Our target was an RHS repeat domain-containing protein from Cronobacter, possibly just one domain of it: MSATTWQYEYNARGDVVALTDPKGGVTRFEWNEQGDLVQQTDALNNTHRFWWNERGQLVRDEDCSGNQS

Our starting binder was a nanobody, numbered sequentially along its chain: QVQLQESGGGLVQAGGSLRLSCAASERTLSRLSVGWFRQAPGREREFLAQISWSDGSTYYAESVKDRTTISRDNAKNTVYLEMNNLNADDTGIYFCAATYAVGVTPEKLYLYWGQGTQVTVSS

The site lay mostly across the target's strands, where aromatics such as Tyr8, Phe29, Trp31, Phe50 and Trp52 accompanied polar Gln40, His48 and Asp61. Target loops added Trp6, Asp15, Val16 and Leu58. The nanobody engaged this surface mainly through its CDR3 loop.

Every structure and outcome here came from computational prediction, without experimental confirmation. Each trial was built on, and compared with, the best design so far, the reference.

## Trial 1

We begin with two CDR3 mutations, Val102 to Ser and Thr105 to Ser, which loosened the predicted grip. Both original residues had grazed target Leu19, and Val102 also brushed target Trp6. The variant could not be placed confidently, and such faint contacts did little to explain why.

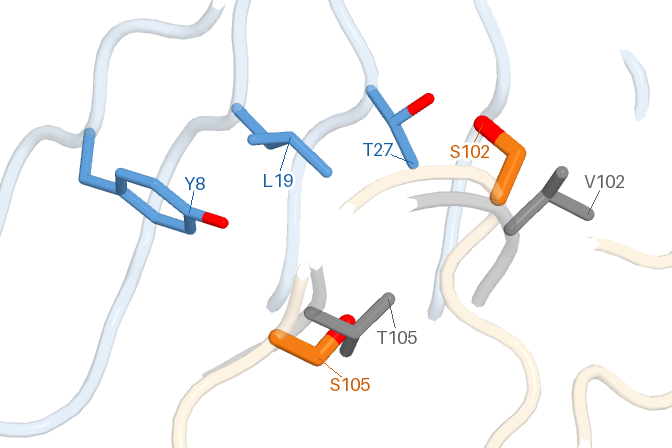
Val102 to Ser and Thr105 to Ser near target Tyr8, Leu19 and Thr27, with old side chains gray, new ones orange and target residues blue. These views use one predicted model apiece and draw its polar contacts as dashes; the description keeps to bonds found in a majority of the models.

## Trial 2

With Arg31 to Gln and Leu111 to Phe, predicted binding went down. Arg31, in CDR1, had formed a salt bridge with target Asp63, while Leu111, in CDR3, had nestled against target Leu37, Phe50 and Trp52. No reliable pose emerged, so charge loss and added bulk both remained possible causes.

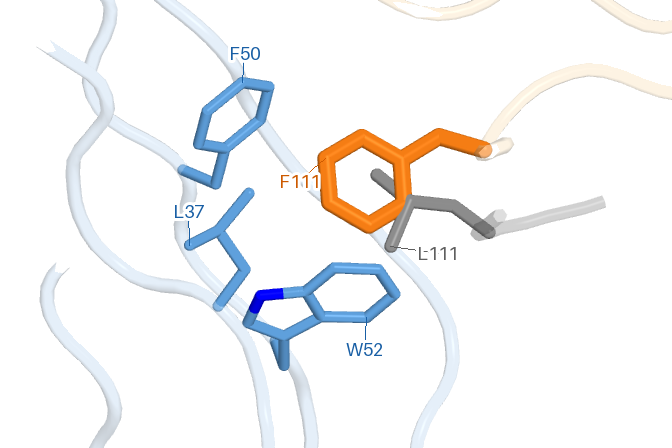
Leu111 to Phe beside target Leu37, Phe50 and Trp52.

## Trial 3

The thing to know about Leu29 to Lys and Arg31 to Gly, both in CDR1, is that they strengthened the predicted interaction. Leu29 had lacked a steady partner, whereas Lys29 hydrogen-bonded to the backbone of target Gln68 and rested against target Ser69. Gly31 gave up the salt bridge, which was evidently dispensable here, and Leu111 lost touch with target Leu37. This became the reference.

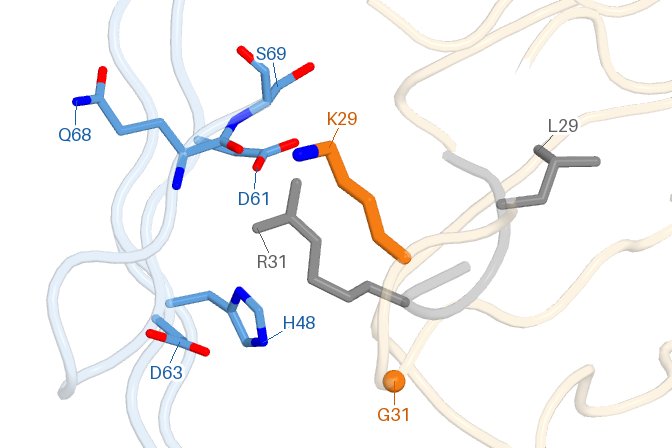
Arg31 to Gly and Leu29 to Lys, with target His48, Asp61, Asp63, Gln68 and Ser69.

## Trial 4

CDR3 was altered by Tyr100 to His, Val104 to Met and Lys108 to Arg, and the predicted grip tightened greatly. Like tyrosine, His100 lay against target His48, Phe50 and Asp61, hydrogen-bonding to Asp61 and, through its backbone, to target Gln40. Met104 preserved the packing on target Trp6 and the backbone hydrogen bond to target Tyr8.

Arg108 kept the salt bridge with target Asp15 and contact with target Trp31, and added a hydrogen bond to the backbone of target Gly35. Leu111 also regained target Leu37. Arginine's branched tip can serve several partners at once, which may have helped, though no mutation was tested alone. All three were carried forward.

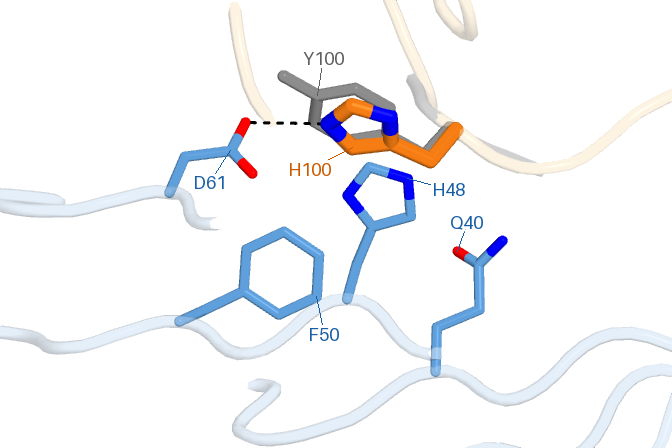
Tyr100 to His among target Gln40, His48, Phe50 and Asp61.

## Trial 5

For His100 to Lys with Gly103 to Leu, the direction of predicted binding was steeply downward. The variant's position was uncertain. Flexible lysine may have been a poor substitute for a ring against target His48 and Phe50, or leucine may have crowded the loop where glycine had skimmed target Trp6.

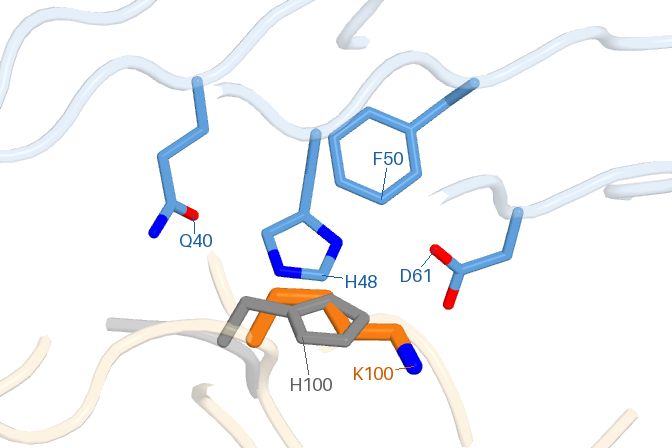
His100 to Lys, laid onto the reference pose, with target Gln40, His48, Phe50 and Asp61.

## Trial 6

Pro106 to Met and Leu111 to Trp together greatly weakened the modelled interaction. Pro106 had sat against target Tyr8 and Val16, and Leu111 among target Leu37, Phe50, Trp52 and Leu58. With no dependable pose, we could only suspect that losing proline relaxed the loop or that tryptophan was too large.

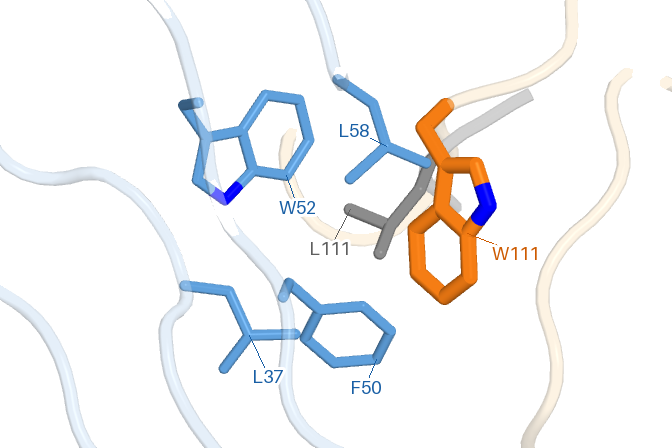
Leu111 to Trp beside target Leu37, Phe50, Trp52 and Leu58.

## Trial 7

The binder was altered by His100 to Phe and Ala101 to Asn, and its predicted hold loosened sharply. No convincing arrangement was found. Phenylalanine offered a ring but could not hydrogen-bond to target Asp61 as tyrosine and histidine had. Asparagine, meanwhile, may have fitted poorly where alanine had met target Phe29.

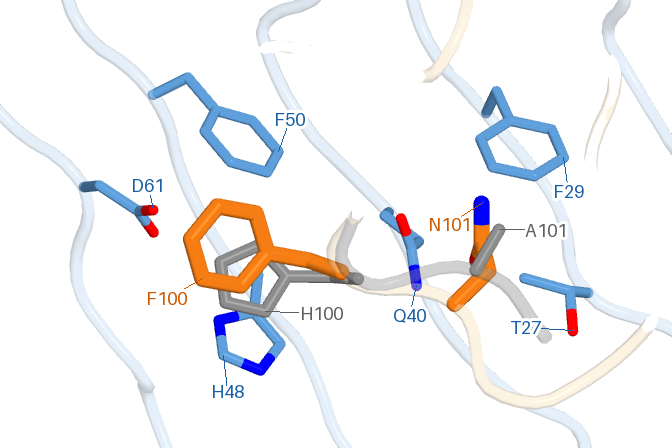
His100 to Phe and Ala101 to Asn, laid onto the reference pose, with target Phe29, Gln40, His48, Phe50 and Asp61.

## Trial 8

After Pro106 to Trp, Leu109 to Phe and Leu111 to Ile, expected binding fell a long way. Leu109 had fitted among target Val16, Phe29, Trp31 and Leu37, next to the patch covered by Leu111. The variant stayed hydrophobic yet had no trustworthy pose, suggesting that shape mattered as well as greasiness.

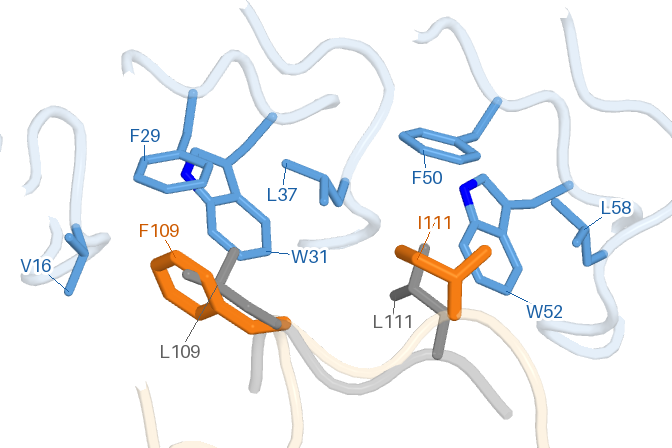
Leu111 to Ile and Leu109 to Phe, with target Val16, Phe29, Trp31, Leu37, Phe50 and Trp52.

## Trial 9

The point about Tyr59 to Trp, Arg108 to Asn and Leu111 to Tyr is that they left the predicted interaction much weaker. Tyr59, in CDR2, had leaned on target Trp6. Asparagine removed the charge facing target Asp15, and tyrosine enlarged position 111. Any of the three might explain why the pose became uncertain.

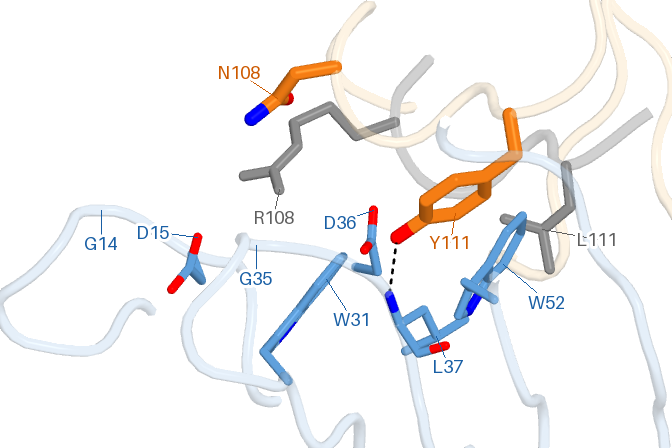
Leu111 to Tyr and Arg108 to Asn, with target Asp15, Trp31, Gly35, Leu37 and Trp52.

## Trial 10

Changing His100 to Gln and Met104 to Tyr slackened the computed grip considerably. The complex could not be modelled with confidence. Glutamine could still donate a hydrogen bond but had no ring to set against target Phe50, and tyrosine may have been awkward beside target Trp6.

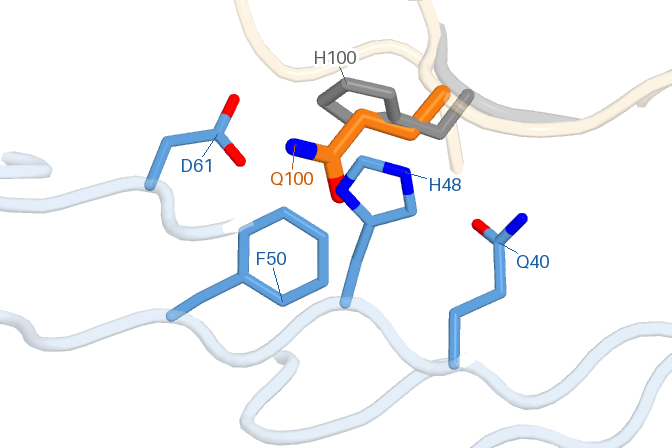
His100 to Gln, laid onto the reference pose, with target Gln40, His48, Phe50 and Asp61.

## Trial 11

With Val102 to Tyr, Pro106 to Thr and Tyr112 to Phe, predicted binding moved far downward. In the reference, CDR3's Tyr112 touched target Leu58 and hydrogen-bonded to target Asp61, a bond phenylalanine could not make. But the variant also lost proline's rigidity and gained bulk at 102, and its unresolved pose left the cause open.

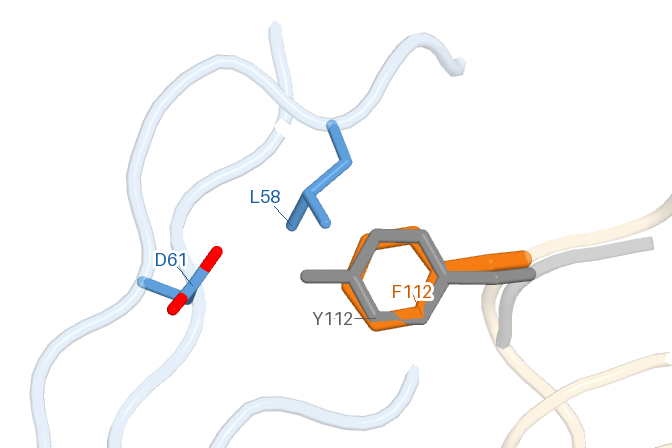
Tyr112 to Phe beside target Leu58 and Asp61.

## Trial 12

Tyr59 to Asn, Val102 to Lys and Arg108 to Val greatly weakened the expected interaction. No firm placement emerged. Valine could not form a salt bridge with target Asp15, and the other mutations put polar groups near target Trp6, where an aromatic ring and a hydrocarbon had presumably been more comfortable.

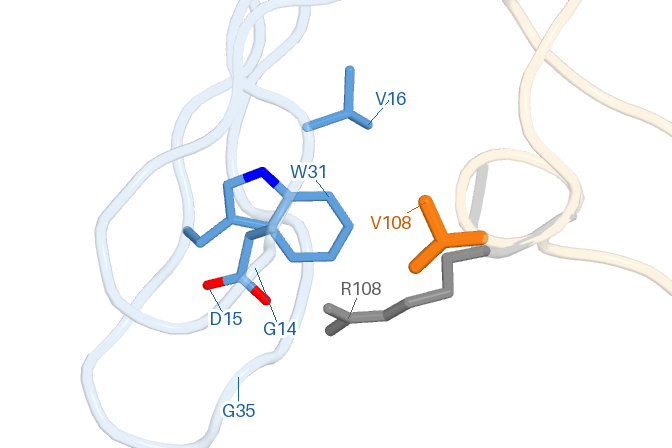
Arg108 to Val, laid onto the reference pose, with target Asp15, Val16, Trp31 and Gly35.

## Trial 13

The binder was altered by Ala101 to Pro, Arg108 to His and Leu111 to Met, and its modelled grip became far looser. Short and usually neutral, histidine probably served target Asp15 less well than lysine or arginine. Proline might also have bent the backbone near target Phe29, or methionine fitted less snugly, but the pose was too doubtful to tell.

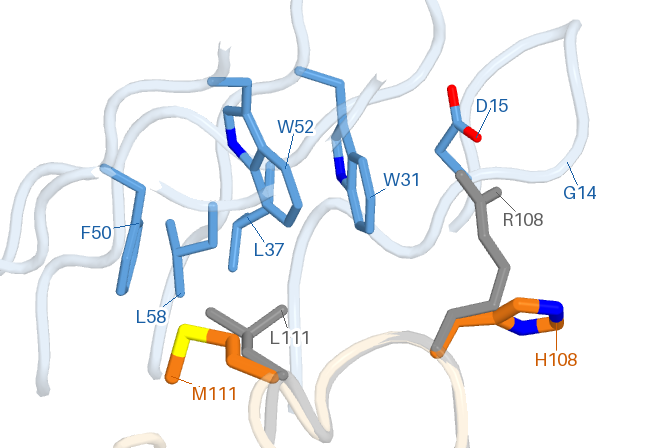
Leu111 to Met and Arg108 to His, laid onto the reference pose, with target Asp15, Trp31, Leu37, Phe50 and Trp52.

## Trial 14

For Gly31 to Ser with Ala101 to Thr, the direction of predicted binding was upward. Where glycine had made no lasting contact, Ser31 hydrogen-bonded to target His48. Thr101 exchanged alanine's packing on target Phe29 for a hydrogen bond to target Gln40. The binder's Gln1 also gained a hydrogen bond to the backbone of target Val59. Small hydroxyl groups seemed to suit these polar neighbors, and the pair entered the reference together.

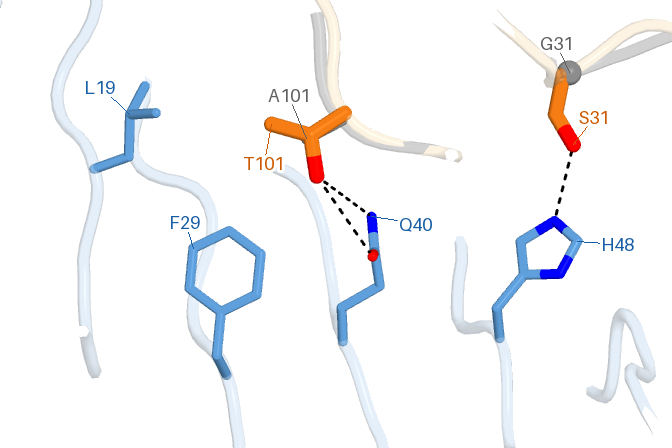
Ala101 to Thr and Gly31 to Ser, with target Leu19, Phe29, Gln40 and His48.

## Trial 15

What to know about Met104 to Leu and Leu109 to Pro is that they severely weakened the predicted interaction. The binder found no clear position. Leucine looked a mild change beside target Trp6, whereas proline may have distorted CDR3 and left target Phe29 and Trp31 less covered.

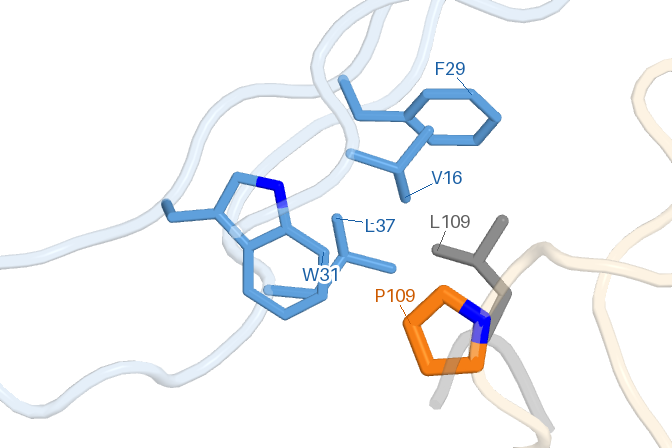
Leu109 to Pro, laid onto the reference pose, with target Val16, Phe29, Trp31 and Leu37.

## Trial 16

Changing Ser31 to Pro and Leu109 to Val loosened the predicted hold substantially. Proline lacked a hydroxyl for target His48, and valine may have been too short to span the patch from target Val16 to Leu37. Without a credible pose, their effects could not be separated.

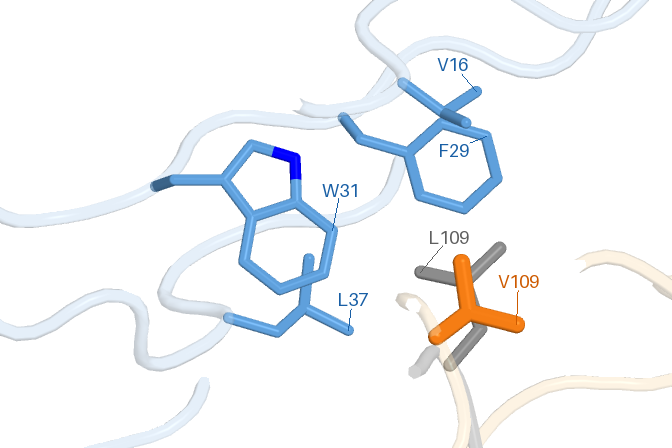
Leu109 to Val among target Val16, Phe29, Trp31 and Leu37.

## What the predictions favored

The best design came from trial 14: QVQLQESGGGLVQAGGSLRLSCAASERTKSSLSVGWFRQAPGREREFLAQISWSDGSTYYAESVKDRTTISRDNAKNTVYLEMNNLNADDTGIYFCAATHTVGMTPERLYLYWGQGTQVTVSS

It carried Leu29 to Lys, Arg31 to Ser, Tyr100 to His, Ala101 to Thr, Val104 to Met and Lys108 to Arg. Its interface was confidently modelled, though Lys29's earlier contacts no longer featured, and its predicted binding far exceeded the start's.

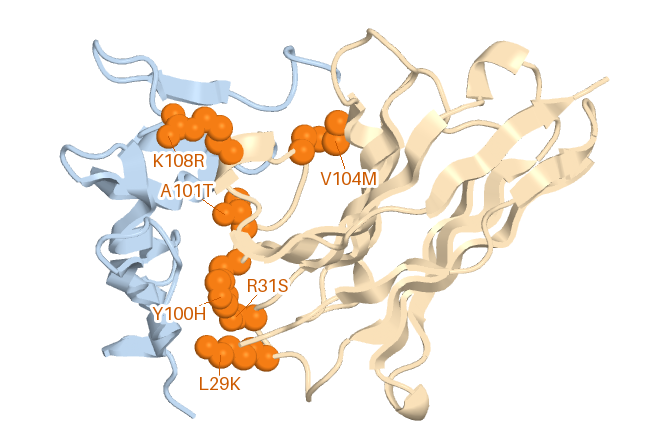
The whole final complex, with the target pale blue, the binder pale orange and side chains differing from the start as orange spheres.

Because mutations always came in groups, the preferences at individual positions remained inferences. The predictions favored leucines at binder positions 109 and 111, covering the target's hydrophobic stretch from Val16 and Phe29 to Phe50 and Trp52. They favored a long, positive side chain at 108 for target Asp15, and hydrogen-bonding rings at 100 and 112 for target Asp61. Small hydroxyl side chains at 31 and 101 suited target His48 and Gln40, while Tyr59, Met104 and Pro106 covered target Trp6 and Tyr8.

The changes to avoid, on these predictions, were reshaping either leucine, removing the charge at 108, replacing Pro106, and giving up either the ring or its polar group at 100.